Mutating an antibody against a Hymenobacter DUF86 protein

A phenylalanine juts from a helix of the Hymenobacter DUF86 domain-containing protein, offering its ring to an antibody Fv. None of these antibodies has been made or assayed, so every structure and binding effect is a prediction.

Target: MKEGRIDSRQRLLHMLEAIAEVQGFVAGVSRAEFDLDHRTLFACVRGVEILGEAARHVADEIKAQYPEINWRGIVDLRNFVVHQYFAIDNEALWLVIHDHLPVLKPQLERVLQALSV

Starting antibody: VH: EVQLQESGPSLVKPSQTLSLTCSVTGDFSIFSASSWIRKFPGNKLEYMGYILTKRFTNYHPSLKSRISITRDTSKNQYYLQLNSVTTEDTATYYCARKGFAYWGQGTSVTVSS VL: DIVLTQSPATLSVTPGDSVSLSCRASQSVGENLHWYQQKSHESPRLLIKYASILGSGIPSRFSGSGSGTDFTLSINSVETEDFGMYFCQQRYLGKWTFGGGTKLEIK

Here is the predicted structure of the unmutated complex.
Amino acid sequence: MKEGRIDSRQRLLHMLEAIAEVQGFVAGVSRAEFDLDHRTLFACVRGVEILGEAARHVADEIKAQYPEINWRGIVDLRNFVVHQYFAIDNEALWLVIHDHLPVLKPQLERVLQALSV
Amino acid sequence: EVQLQESGPSLVKPSQTLSLTCSVTGDFSIFSASSWIRKFPGNKLEYMGYILTKRFTNYHPSLKSRISITRDTSKNQYYLQLNSVTTEDTATYYCARKGFAYWGQGTSVTVSS
Amino acid sequence: DIVLTQSPATLSVTPGDSVSLSCRASQSVGENLHWYQQKSHESPRLLIKYASILGSGIPSRFSGSGSGTDFTLSINSVETEDFGMYFCQQRYLGKWTFGGGTKLEIK
């Protein structure tokens, strides 16, 4: 429990860092530019993979305390936006980045603050 | 070719739940947003919500307390449930996919006693 | 909520005319503005996505422009099949809304 709390704090820091990087990659990028820029697409996919992997290692006890957070969706996010090693769904990735990550970020910040006390 | 088809009741009583099905054929994209839209009398369109996965949904704030969008990928179907309907929910209901590039033909639903 | 105001409400034209339809957003939506056509007894049809990207199978006489709050749908040389309703939609931050529409009708 105590060790799971410490590990989970680090996983939350990784999650928040991944969100910030992805948001930075698309800052000022139009949808037309996003669709044509393989560098940005690959960087965003990698960012969501890191986000999901970190979320997978957050302790179940902590996840249970925050049921409003979409833990299972986040953990599975890579499988959602990448089919095989190259099949990216640009629209889904764009929606996750612009509709879902901004909601998730303050939720994770609240969890991180609680774990720091 | 991608085809979407709405199905469900054309008449629902007030306070009941409206349940509609969107059946998808010819679309092998597994991660496109699956949306519901309705058109009121008077040609007003309202976005209702979408589902990407069973855990990634987005609902119009005015409907959030009574709407549920779900999917069954094995049947290539997704569903709308709208609880506690009133006569103001009378509309033509559409399903749409791939950033609204594909729409169903629409199904007319009347809410009355 | 983001309100989309379309003008004019009705536009009467002769086939062959070139026209522009306006959509104004109450706050910036960047380029997250999309255009649809709906003819009588038909489903909506995507014309333009993300302000300026032509939808699949849409004739090149249709074009879109604008960003932020002011957007325009242009039809170069209107054809008889173009008459009907035109709606704009914004999809910014999950607060998706439609405009009230512009009716394009034969003069």

Numbering runs sequentially along each chain. Antibody residues are marked heavy or light, and unmarked residues, such as that phenylalanine, Phe80, are the target's. Each mutant is built on and compared with the template, the best design so far.

The first mutant, heavy S32N with heavy Y50G, is predicted to be strongly deleterious. In the template, heavy Ser32 hydrogen-bonds to the Asp89 backbone, while heavy Tyr50 rests on Leu95 and hydrogen-bonds to Asp99 and His100. Glycine can replace neither ring nor hydroxyl, though the mutant has no reliable pose to confirm this explanation.

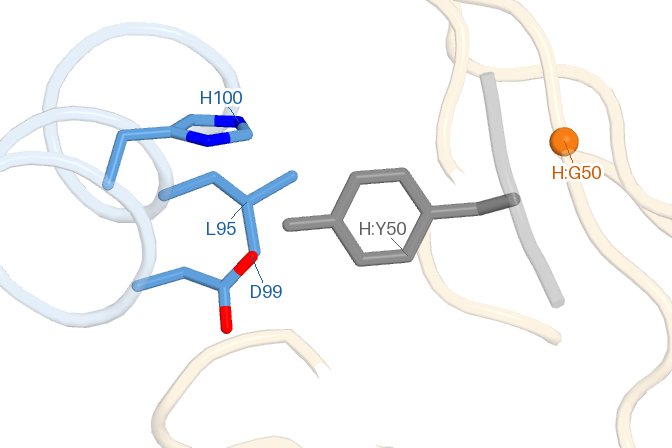
Heavy Y50G near Leu95, Asp99 and His100, with the old side chain gray, the new orange and target residues blue. These views use one predicted model apiece and draw its polar contacts as dashes; the text follows the consensus of the predictions, so the two can differ.

Heavy L52N with light L93A is predicted to impair binding severely. Heavy Leu52 lies against Ala92 and Leu95, whereas light Leu93 only grazes His98 and Asp99. The new placement is uncertain, but a polar amide probably suits that nonpolar patch poorly.

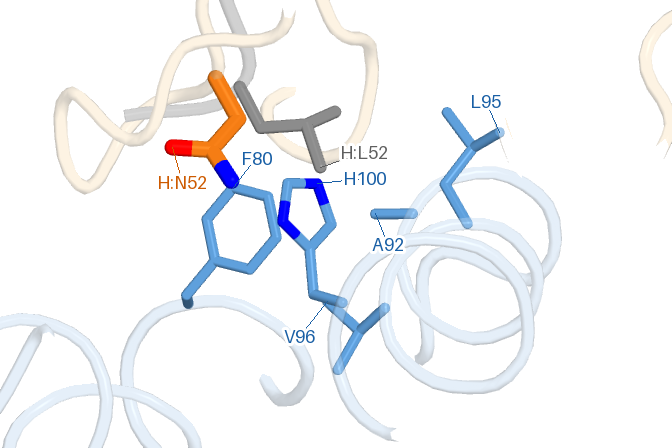
Heavy L52N, overlaid on the template pose, near Phe80, Ala92 and Leu95.

For heavy S32W, L52A and F56Q with light Y50F, the predicted effect is sharply negative. Heavy Phe56 had covered Gly73, Leu77 and His100, and light Tyr50 had hydrogen-bonded to Arg31. The mutations remove nonpolar surface and a hydroxyl while crowding a small site, and no dependable complex emerges to separate these effects.

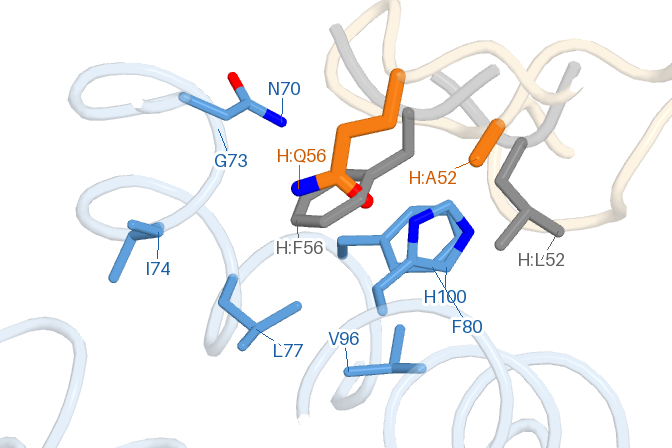
Heavy F56Q and L52A, overlaid on the template pose, near Gly73, Leu77 and His100.

Heavy Y50F with heavy L52K is predicted to be very harmful. Phenylalanine lacks the hydroxyl for Asp99 and His100, and lysine brings charge to the Ala92 and Leu95 patch. Either could explain why the model finds no settled pose.

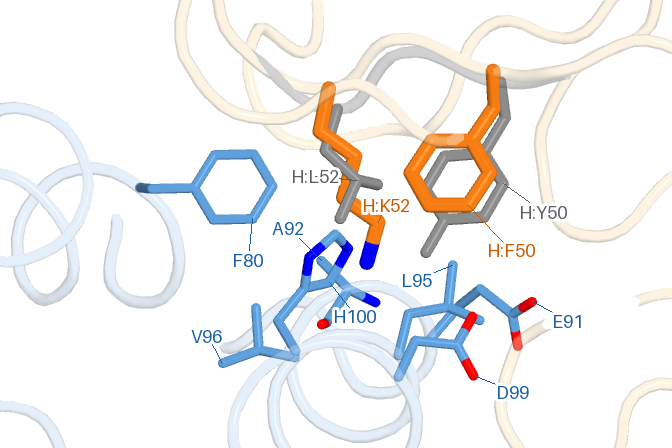
Heavy L52K and Y50F, overlaid on the template pose, near Leu95, Asp99 and His100.

Combining heavy Y50R and F56M with light Y50M and L93F is predicted to be highly deleterious. Flexible chains replace the rings that met Leu95, His100 and Arg31. Arginine might in principle pair with Asp99, but no trustworthy structure supports that.

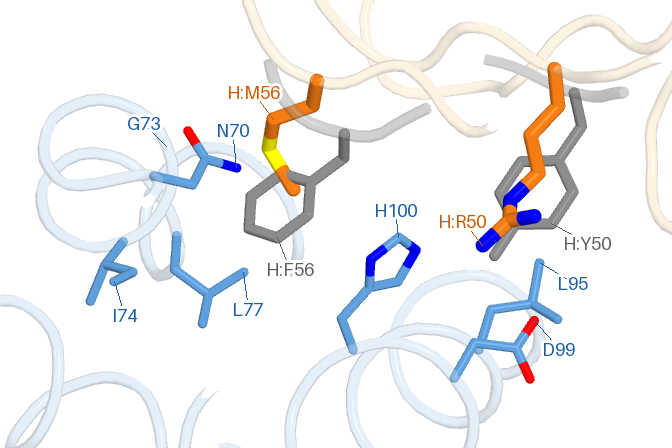
Heavy F56M and Y50R, overlaid on the template pose, near Leu77, Leu95 and Asp99.

Heavy K54Y with light Y92H is predicted to improve binding greatly, and this mutant becomes the template. Heavy Lys54 had no stable partner, but tyrosine lies against Arg72 and hydrogen-bonds to the Asn70 backbone. Heavy Thr53 gains a hydrogen bond to Asp76, although heavy Ser32 and Arg55 lose their bonds with Asp89 and Asn70. Light position 92 makes no lasting contact either way, so the tyrosine is the likelier, though unproven, contributor.

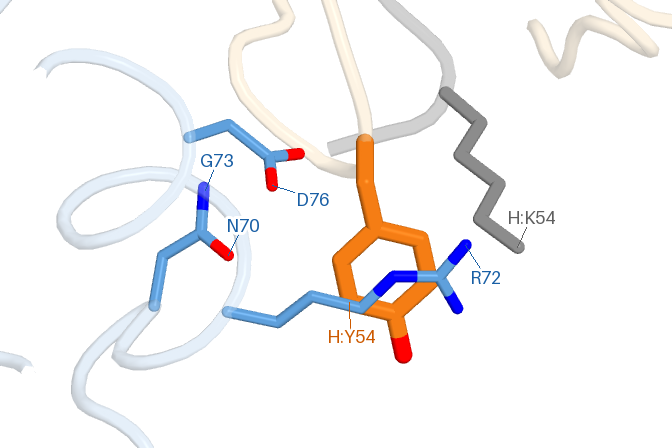
Heavy K54Y near Asn70, Arg72 and Asp76.

Heavy A33S with heavy Y54P is predicted to be beneficial, and both are carried forward. Proline gives up the tyrosine's contacts and settles against Phe80, while heavy Ser33, like the alanine, only brushes the target. Heavy Ile30 also reaches Phe80, and heavy Phe31 gains Val81 and Ala92. This nonpolar packing may outweigh the lost contacts with Asp76.

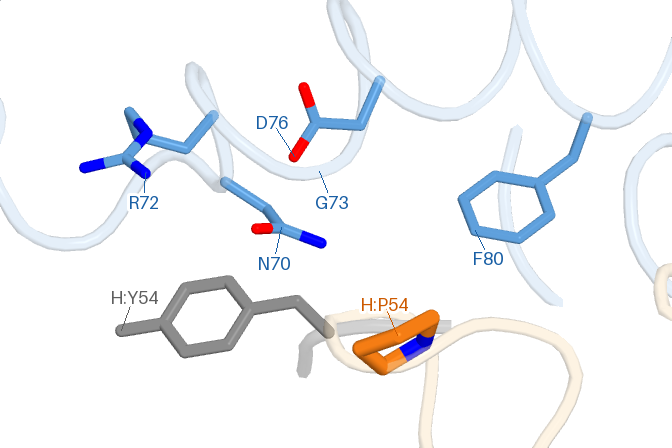
Heavy Y54P near Asn70, Arg72 and Phe80.

The predicted effect of heavy T53M and F56Y with light Y50M and G94R is strongly negative. Heavy Thr53 had touched Phe80, and light Gly94 had made a backbone hydrogen bond with Asp99. Larger residues may not fit there, and light Tyr50's bonds to Arg31 and Glu91 are forfeited, but the pose is too uncertain to tell what matters.

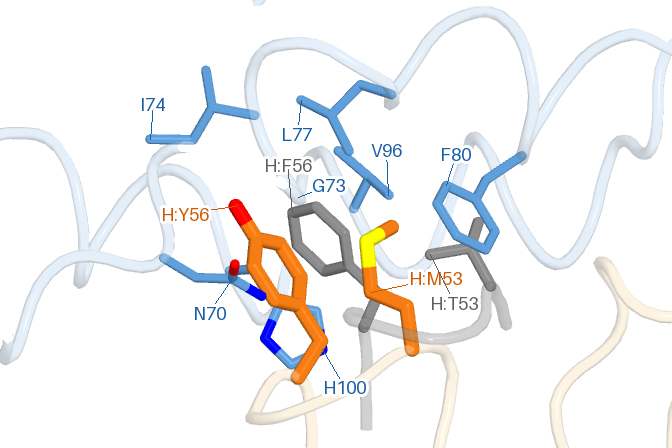
Heavy F56Y and T53M near Leu77, Phe80 and His100.

Heavy I30S, F56L and K98R with light W96S are predicted to be helpful, giving a new template. Heavy Ser30 keeps Phe80, leaves His83 and adds a hydrogen bond to Gln84. Heavy Arg98 preserves the lysine's salt bridge with Asp89. Heavy Leu56 retains only His100 among the phenylalanine's partners, and light Ser96 loses the tryptophan's contact with Leu95. Both rings are evidently dispensable in this combination, although the contacts do not fully explain the gain.

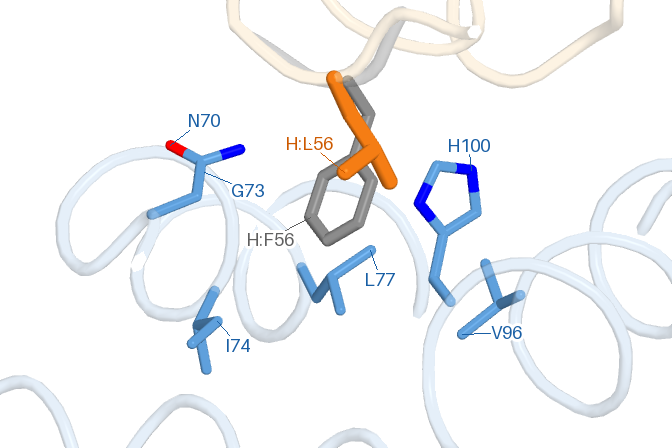
Heavy F56L near Gly73, Leu77 and His100.

Heavy G99D with light Y50M is predicted to impair binding markedly. The aspartate forms a salt bridge with Arg31 but presses against the like-charged Glu91, which glycine scarcely touched. Methionine meets Arg31 and Ala32, without tyrosine's hydrogen bonds to Arg31 and Glu91 or its packing on Trp94. Repulsion and lost bonds plausibly outweigh the new ion pair.

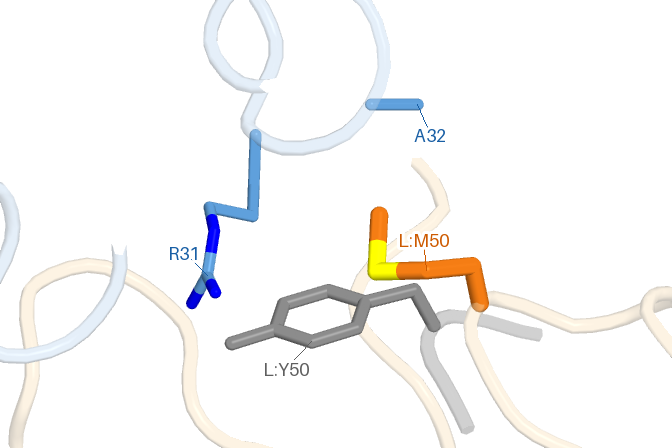
Light Y50M near Arg31 and Ala32, with the template overlaid on the new pose.

Heavy S30R and L52M with light Y50W and G94A are predicted to be harmful. Methionine extends the leucine's contacts to Val96, and the other new residues still touch Phe80, Arg31, Trp94 and Asp99. However, the hydrogen bonds these positions made with Gln84, Arg31, Glu91 and Asp99 disappear, suggesting that packing alone is a poor substitute.

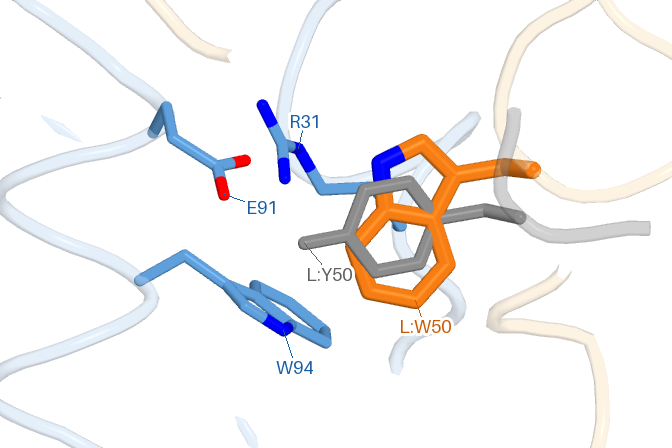
Light Y50W near Arg31, Glu91 and Trp94.

For heavy G99T with light Y50Q, the predicted effect is negative. Threonine adds a hydrogen bond to Glu91, but glutamine merely leans on Arg31, losing tyrosine's hydrogen bonds and its contact with Trp94. Polarity without the ring seems insufficient here.

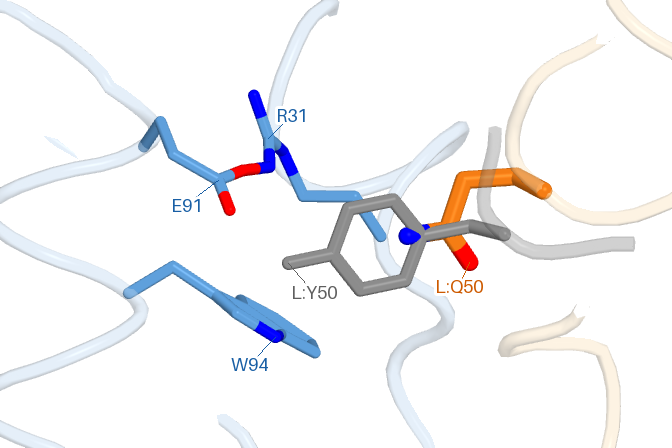
Light Y50Q near Arg31, Glu91 and Trp94.

Heavy P54Y, R55D, L56T and R98Y together are predicted to be severely deleterious. Heavy Arg55 had paired with Asp76, whereas aspartate only skims Asn70. Heavy Tyr98 touches Asp89 but cannot form a salt bridge. Heavy Tyr54 trades Phe80 for Arg72, heavy Thr56 bonds to Asn70, and the antibody shifts, taking heavy Ser30 away from Phe80 and Gln84. Since tyrosine at heavy position 54 featured in an earlier gain, the lost ion pairs are the stronger suspects.

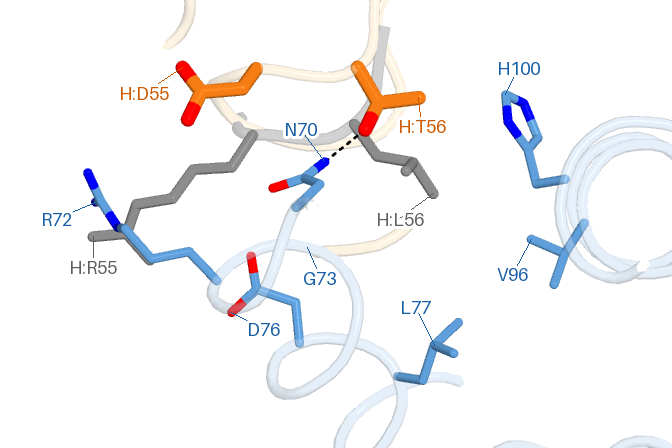
Heavy R55D and L56T near Asn70, Asp76 and His100.

Heavy S32Y with heavy T53Y is predicted to do great harm to binding. The small originals hydrogen-bond to Asp89 and touch Phe80, respectively. Bulky rings probably crowd these sites, though the mutant cannot be placed with confidence.

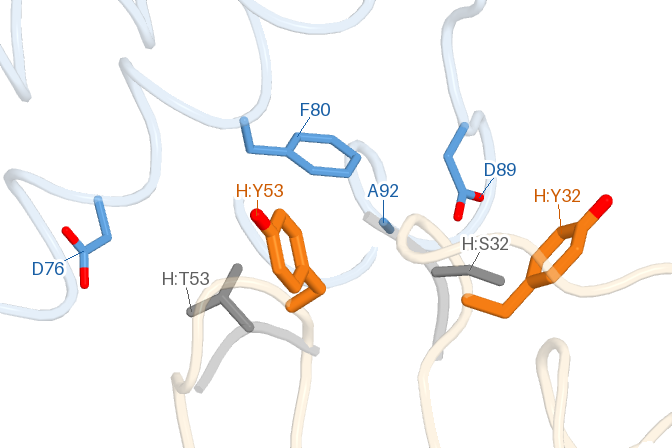
Heavy T53Y and S32Y near Phe80 and Asp89.

A large negative effect is predicted for heavy Y50L, P54D and R55K with light G94K. Leucine cannot hydrogen-bond to Asp99 or His100, and aspartate puts charge where proline met Phe80. Lysine keeps the charge that paired with Asp76, but at light position 94 it adds bulk beside Asp99. Lacking a credible pose, these explanations remain tentative.

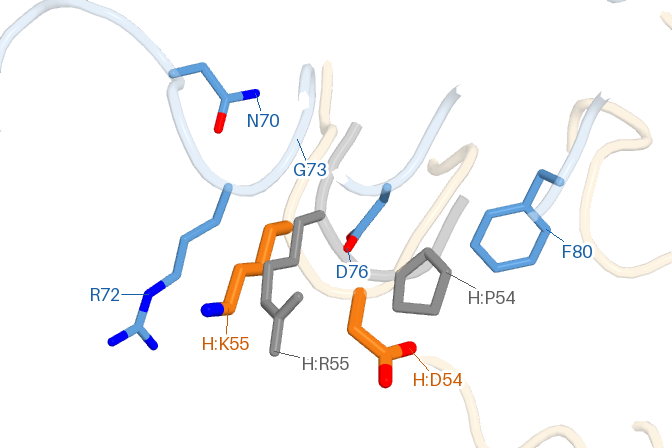
Heavy R55K and P54D, overlaid on the template pose, near Arg72, Asp76 and Phe80.

Heavy S29E and G99V with light Y50W and R91S are predicted to impair binding substantially. Heavy Glu29 and Val99 gain backbone hydrogen bonds with Gln84 and Glu91, respectively. Yet Glu91 loses its salt bridge with light Arg91 and its bond with light Tyr50, and heavy Ser30 leaves Phe80 and Gln84. The gains apparently fall short of the losses.

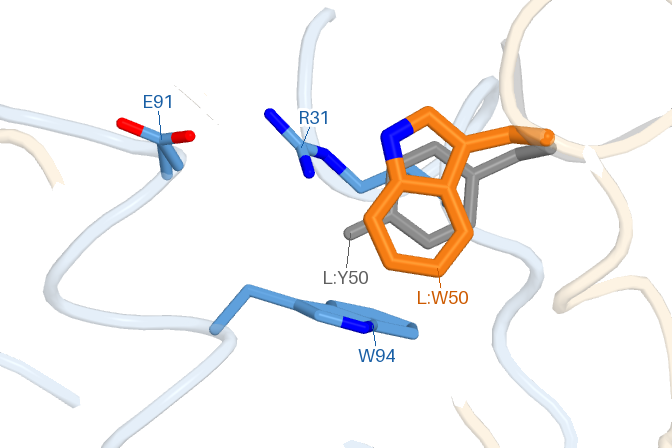
Light Y50W near Arg31, Glu91 and Trp94.

The best design carries heavy I30S, A33S, K54P, F56L and K98R with light Y92H and W96S. Its modelled interface is confident, and it is predicted to bind far better than the starting antibody.

Final antibody: VH: EVQLQESGPSLVKPSQTLSLTCSVTGDFSSFSSSSWIRKFPGNKLEYMGYILTPRLTNYHPSLKSRISITRDTSKNQYYLQLNSVTTEDTATYYCARRGFAYWGQGTSVTVSS VL: DIVLTQSPATLSVTPGDSVSLSCRASQSVGENLHWYQQKSHESPRLLIKYASILGSGIPSRFSGSGSGTDFTLSINSVETEDFGMYFCQQRHLGKSTFGGGTKLEIK

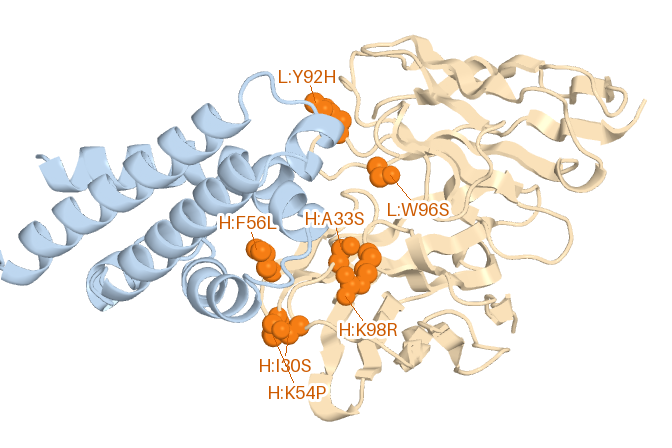
The final complex, with the target pale blue, the antibody pale orange and mutated side chains as orange spheres.

Because mutations always came in groups, the lessons for single positions are inferences. The predictions favor compact residues at heavy positions 30, 53 and 54 around Phe80, with heavy Phe31 spanning the adjacent nonpolar surface and heavy Leu52 covering Ala92 and Leu95. Leucine suffices at heavy position 56 against His100. Asp76, Asp89 and Glu91 call for positive partners, supplied by heavy Arg55, heavy Arg98 and light Arg91.

They also favor tyrosine at position 50 of both chains, where it packs and hydrogen-bonds at once: heavy toward Leu95, Asp99 and His100, light toward Arg31, Glu91 and Trp94. Every mutant replacing either fares worse. The changes to avoid are extra bulk at heavy Ser32, Thr53 and Gly99 or light Gly94, polar groups at heavy position 52, and negative charge beside Asp76 or Glu91.